Biochemist: What surface does this minibinder cover on its target, a GIY-YIG domain-containing protein from Bacillota?

Structural biologist: A tyrosine-rich patch of helix and loop, bordered by charged side chains. The structures are predictions, and every effect on binding is judged from a model's scoring of the interface, not measured.

Biochemist: The target sequence is MSRITDEIQRARTNKITVPDELNDHDVIRGIYGIFSEKDDDSICLYIGRSYSIADRLFASGGHICMFNSGCYKKLVPKMINESMMNGYHINIKILEVVEFVGDNYYRDMQRLSFAEANLIEEYQLAGQCLQQLPEGTWISEEKWNKRYKKKHCSGK

The starting binder is EFNVTFKLFYNPKGDKYKLRIMAEDEDEQEYILFRKSADTLEGLKEQIEAALEDVENDLKVAKKKGRKNSDEVRLFKLMIDILKKFLKKLQ

Backbone model:
């Protein structure tokens, strides 16, 4: 049994809901959210990005790994601990899978950055993720491609 | 080959620090690889530390996928180097 599998089991024992997609250790690249929930209320505490969501949460130094170990110095483990002390439970969600397109590796890295920023902005407009500062205006794939062609097609 | 820049923006009207790590391709197109903001220099240090953890994790994952010398791995190593150098300046 791997360490990540152990940390997922410990998280579930501590009443943290973990999506089943993370059980298999398959690399899921994308955007995750950490939610504080009670009754019908669900509030997003934190949004992050990773090349592998399971590793970012449960590998050594990961947000949930640190919480499971009682280490609450960093922002995310601290937020989880405070939320649970107030009677909430934690629900981890995969908010968006961001697959490689494979056309341009800078573009693939930017796609992940834009997806994170877009989701943070969405939840902040709903009054959530307030301990993350806004990253600014988000740009859709279509709008970025249009701006790129415009910039590089001058003189035609 | 990589033209990677570290841009720190301070807007006194907005009281925010913004960090961007950007890459430029041979057509001079810029790509935003990483974005963070903070209200204070102490908050910016915190965001840079979090970003360093994110990129270190991504580097480990990229290496496990079997491409140790890929452009992606090299870019992550460069980003880590830049972030560490900036943290030293904030000490």
């Amino acid at each position: 049994m791997s360490r990540i599998t152990d940390e997922i089991q410990r998280a579930r024992t501590n009443k943290i809901t973990v999506p089943d997609e993370l059980n298999d250790h398959d690399v899921i690249r994308g955007i995750y959210g950490i939610f504080s929930e009670k009754d019908d209320d669900s509030i997003c505490l934190y949004i992050g990005r990773s090349y592998s969501i399971a590793d970012r949460l449960f590998a050594s130094g990961g947000h949930i790994c640190m919480f499971n170990s009682g280490c609450y110095k960093k922002l995310v483990p601290k937020m989880i601990n405070e939320s649970m002390m107030n009677g909430y439970h934690i629900n981890i969600k995969i908010l968006e899978v961001v697959e490689f397109v494979g056309d341009n590796y800078y573009r693939d890295m930017q796609r992940l950055s834009f997806a994170e920023a877009n989701l943070i902005e969405e939840y902040q407009l709903a009054g959530q993720c307030l301990q993350q500062l806004p990253e600014g205006t988000w740009i859709s794939e279509e709008k970025w491609n249009k701006r790129y062609k415009k910039k590089h097609c001058s003189g035609k | 080959e990589f033209n990677v820049t570290f841009k720190l923006f301070y807007n006194p009207k907005g009281d925010k620090y913004k960090l961007r790590i950007m890459a430029e391709d041979e057509d001079e197109q810029e790509y935003i690889l990483f974005r963070k903001s903070a209200d204070t220099l102490e908050g910016l240090k915190e965001q840079i530390e979090a970003a360093l953890e994110d990129v270190e994790n991504d580097l480990k994952v990229a290496k496990k996928k079997g491409r140790k010398n890929s452009d992606e791995v090299r870019l992550f190593k460069l980003m880590i180097d830049i972030l560490k150098k900036f943290l030293k300046k904030l000490q």

What does F34G, in the binder's third strand, do?

Structural biologist: The modelled interface deteriorates sharply. Both residues merely graze target S113, but the binder shifts, losing contacts with target R49, W144 and Y148. Glycine favors strands poorly, so it may loosen this one.

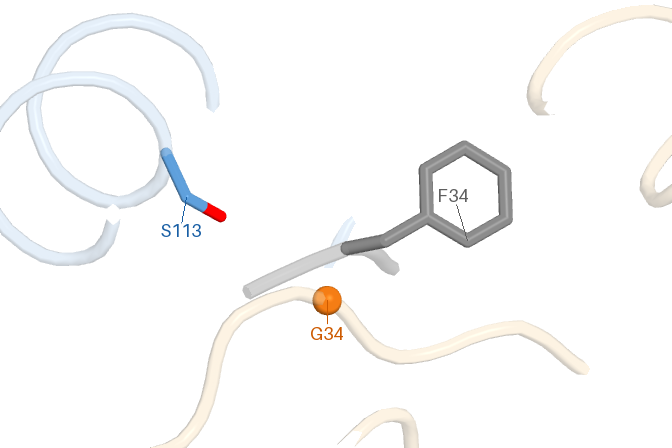
F34G near target S113, with the old side chain gray, the new one orange and target residues blue. Throughout, dashed lines are the polar contacts of just the one model drawn; the text follows the consensus of the predictions, so the two can differ.

Biochemist: And Y31W, on the same strand?

Structural biologist: It is predicted to bind worse. Tryptophan keeps tyrosine's contacts with target Y106, R107, Q110 and W144 but drops the hydrogen bond to N104. The larger ring may fit less comfortably.

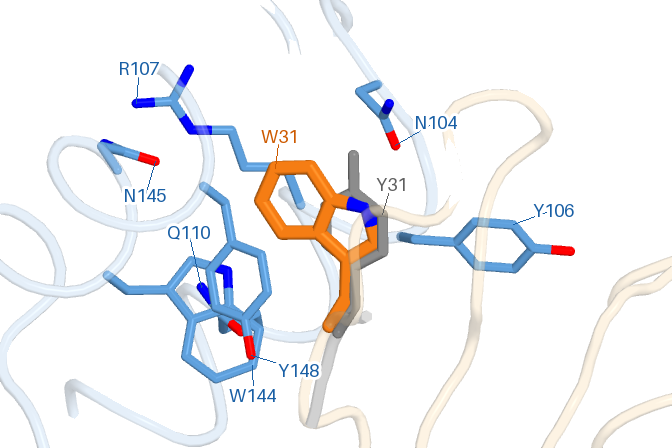
Y31W among target N104, Y106, R107, Q110 and W144.

Biochemist: What about D25Q/L33I/K64Y?

Structural biologist: It is far inferior by the score, with no reliable placement. Originally, D25 touches target Y106, L33 meets target M109 and R49, and K64 forms a salt bridge with target D55. Tyrosine cannot supply that charge, but the mutations share the blame.

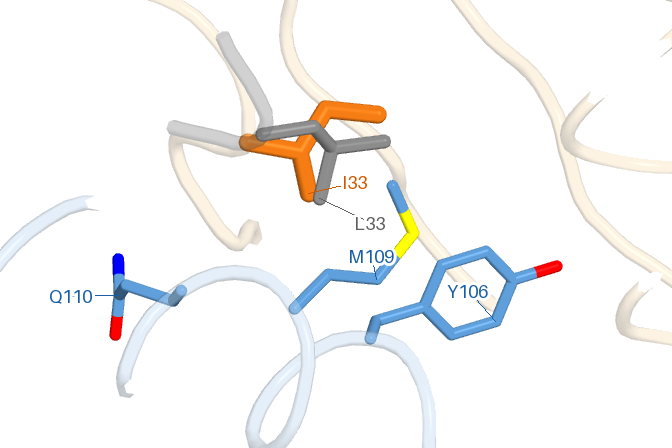
L33I with target Y106, M109 and Q110.

Biochemist: How does Y31V fare?

Structural biologist: This is expected to hurt badly. Valine touches target Q110, W144 and Y148 but loses N104, Y106 and R107. Together with the tryptophan mutant, that suggests the site suits tyrosine's size and hydroxyl.

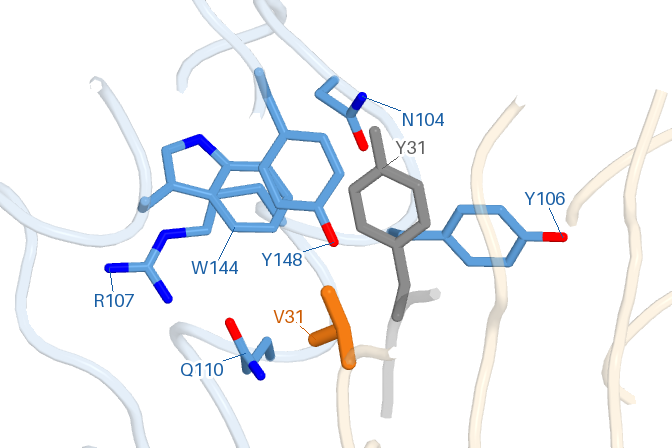
Y31V with target N104, Y106, R107, Q110, W144 and Y148.

Biochemist: And I32V/R35A/K36E?

Structural biologist: The modelled interface deteriorates. V32 keeps the backbone hydrogen bond to target Q110 but loses F114, and A35 only brushes target E135. E36 forfeits lysine's salt bridge to target E116 and backbone bond to E135. An acid probably suits this acidic patch poorly, though its effect isn't isolated.

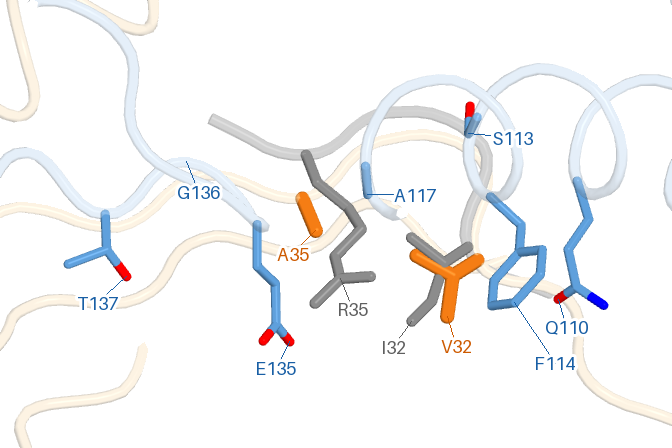
R35A and I32V near target Q110, F114 and E135.

Biochemist: What happens with G14K, in a binder loop?

Structural biologist: Predicted binding is better, so it becomes the running best. Neither residue holds a steady target contact, which suggests an indirect effect. Binder K16 now meets target L133 and binder K18 pairs with target E135, although Y31 loses its bond to target N104.

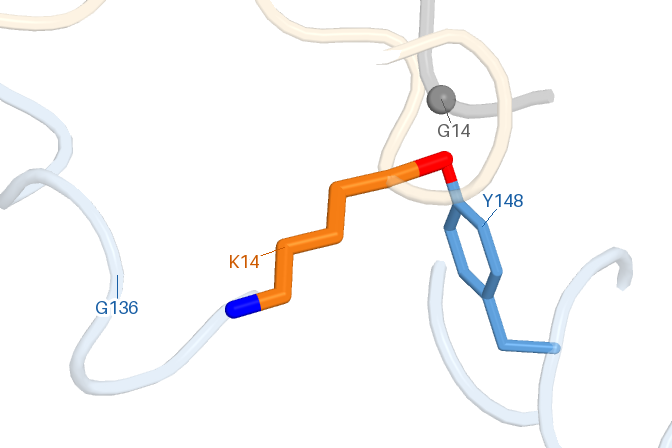
G14K with target G136 and Y148.

Biochemist: On that background, R35I?

Structural biologist: It is inferior by the score. Arginine lies against target A117 and E135, whereas isoleucine scarcely reaches E135 and I139. The binder shifts, and its new K16 and K18 contacts vanish. A long, positive side chain seems better suited beside that glutamate.

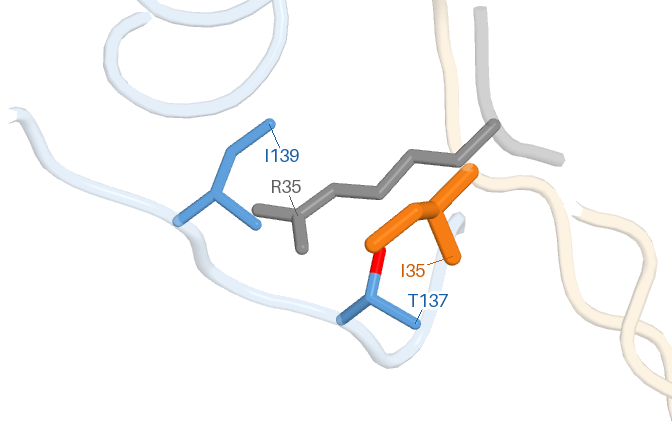
R35I near target T137 and I139, with the old binder laid onto the new pose.

Biochemist: And N57H, in the binder's first helix?

Structural biologist: The modelled interface deteriorates greatly. Asparagine hydrogen-bonds to target S50 and the R56 backbone while touching D55. Histidine still bonds to R56 but loses S50 and D55, and the binder moves. The ring is probably too bulky for this polar niche.

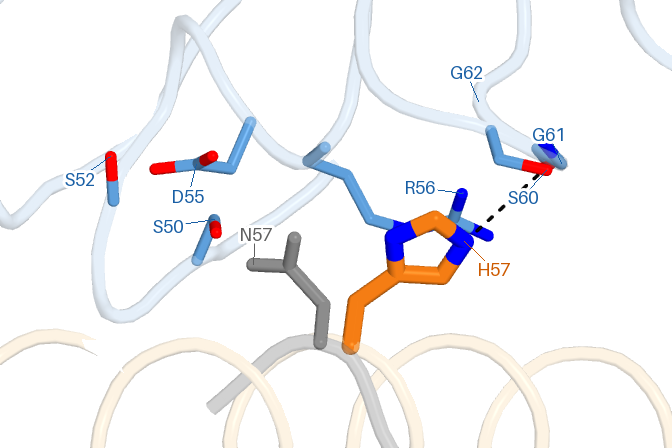
N57H among target S50, D55, R56 and G61.

Biochemist: What of K13I/K36A/L75E?

Structural biologist: It is predicted to bind far worse, and no dependable pose emerges. In the running best, K13 has no steady partner, K36 pairs with target E116, and binder L75 rests against target Y106 and M109. Charge on that hydrophobic patch could be costly, but so could losing the salt bridge.

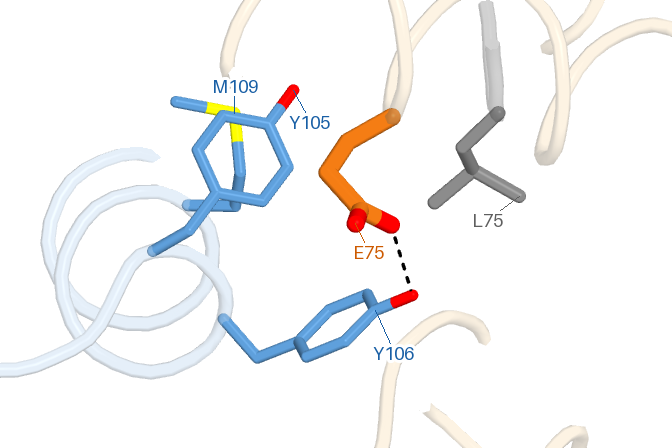
Binder L75E with target Y105, Y106 and M109.

Biochemist: How about S37A/A50F?

Structural biologist: The modelled interface improves, and both mutations carry forward. A37 gives up serine's hydrogen bond to the backbone of target L133. In the first helix, F50 reaches the target's L75, where alanine only skimmed target Y46 and R56. Binder D58 also gains a salt bridge to target R49. The added hydrophobic contact may help, but neither mutation appears alone.

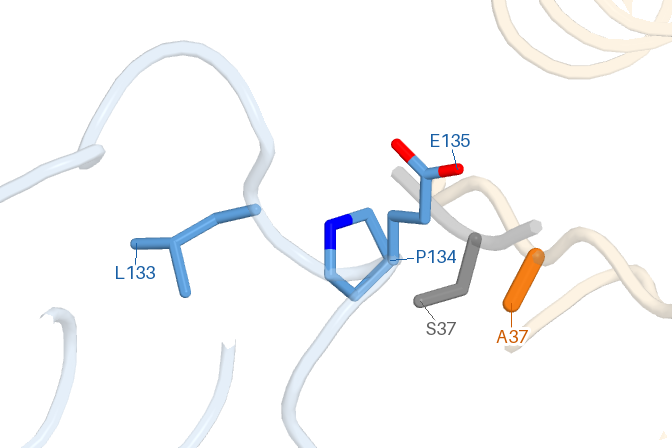
S37A beside target L133, P134 and E135.

Biochemist: And I32L/E72F/F76I?

Structural biologist: That is expected to hurt severely, leaving the binder's placement uncertain. Beforehand, the I32 backbone bonds to target Q110, while E72 and F76 in the second helix both contact target Y51 and M109. Phenylalanine cannot make E72's hydrogen bond to Y51, and isoleucine lacks F76's ring, so either could contribute, as could I32L.

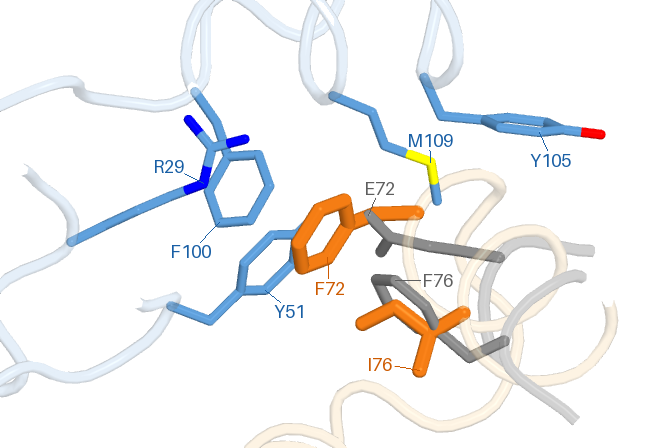
E72F and F76I near target Y51, Y105 and M109, with the mutant laid onto the earlier pose.

Biochemist: What does R20L/A62V/K64R do?

Structural biologist: It is superior by the score and becomes the running best. Position 20 has no steady target contact either way. V62 reaches target Y51, which alanine did not, and R64 preserves the salt bridge to target D55. The third strand also gains hydrogen bonds to target S113, K151 and H152. Covering Y51 plausibly helps, but the credit belongs to the set.

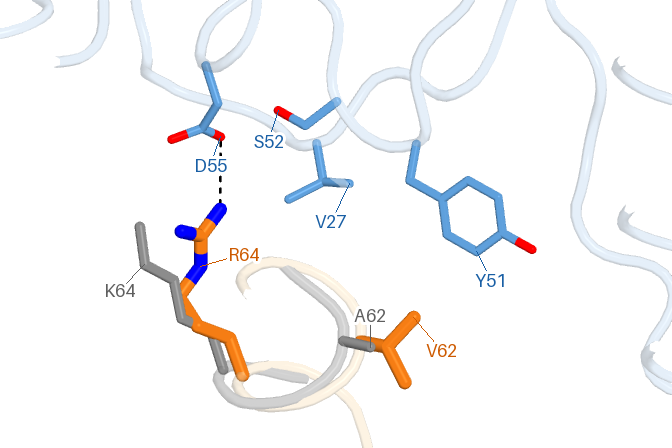
K64R and A62V with target V27, Y51, S52 and D55.

Biochemist: Then Q29E/Q47G?

Structural biologist: Predicted binding is worse. In the third strand, E29 gains a salt bridge to target K151 and still bonds to H152, but gives up glutamine's contacts with W144 and Y148. Position 47 makes no steady contact before or after, though glycine may weaken its helix. Either could explain the decline.

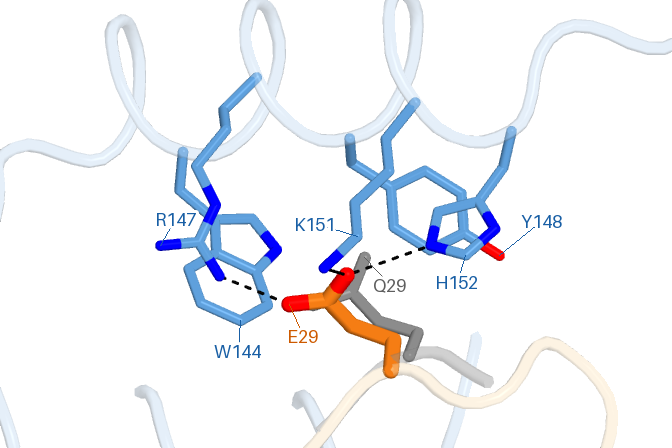
Q29E among target W144, Y148, K151 and H152.

Biochemist: And G43H, in the first helix?

Structural biologist: The modelled interface is essentially unchanged, so the running best stands. Histidine touches target L133, where glycine had no steady partner, but that contact brings no evident gain.

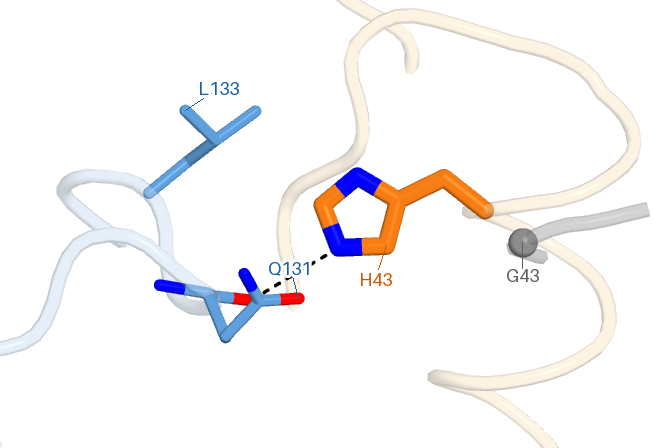
G43H near target Q131 and L133.

Biochemist: What about D58H?

Structural biologist: It is far inferior by the score, and the model cannot settle on a pose. Aspartate pairs with target R49, lies against Y51 and hydrogen-bonds to its backbone. Histidine is bulkier and lacks the negative charge, so it probably cannot maintain that arrangement.

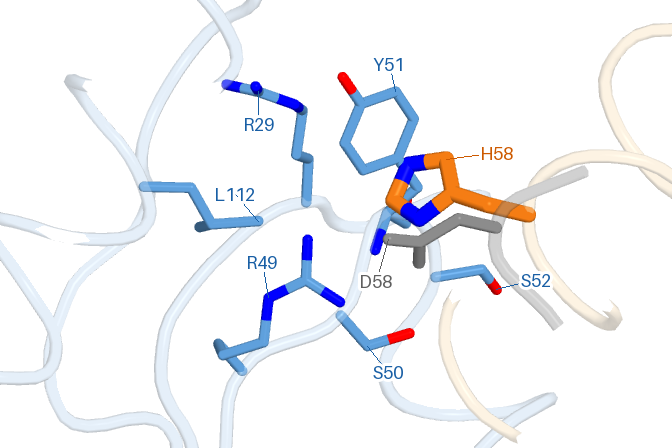
D58H near target R49, S50 and Y51, with the mutant laid onto the earlier pose.

Biochemist: Which design comes out best overall?

Structural biologist: The one carrying G14K/R20L/S37A/A50F/A62V/K64R. It has a confidently modelled interface and is predicted to bind far better than the start.

Its sequence is EFNVTFKLFYNPKKDKYKLLIMAEDEDEQEYILFRKAADTLEGLKEQIEFALEDVENDLKVVKRKGRKNSDEVRLFKLMIDILKKFLKKLQ

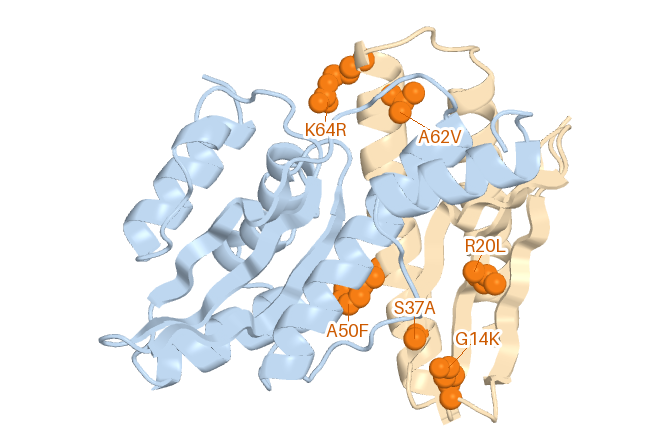
The final complex, with the target pale blue, the binder pale orange and side chains that differ from the start as orange spheres.

Biochemist: So what does this target want from a binder?

Structural biologist: The predictions favor hydrophobic coverage framed by matched polar groups. Binder L33, L75, F76 and M79 cover target M109, while V61, V62 and F76 meet target Y51. Single mutants give the clearest preferences: tyrosine at binder position 31 beside target Y106 and W144, phenylalanine at 34, arginine at 35 near target E135, a compact amide at 57 by target S50, and aspartate at 58 facing target R49. Lysine at 14 is also favored, apparently indirectly.

Around these, the best model sets binder acids E53 and D54 against target R56, and binder bases K18 and R64 against target E135 and D55. F50, V62 and R64 are supported only as parts of combined mutants.

The predictions argue against glycine at 34, tryptophan or valine at 31, isoleucine at 35 and histidine at 57 or 58. Less certainly, they discourage charge at binder position 75 and stripping the positive residues that face target E116 and E135.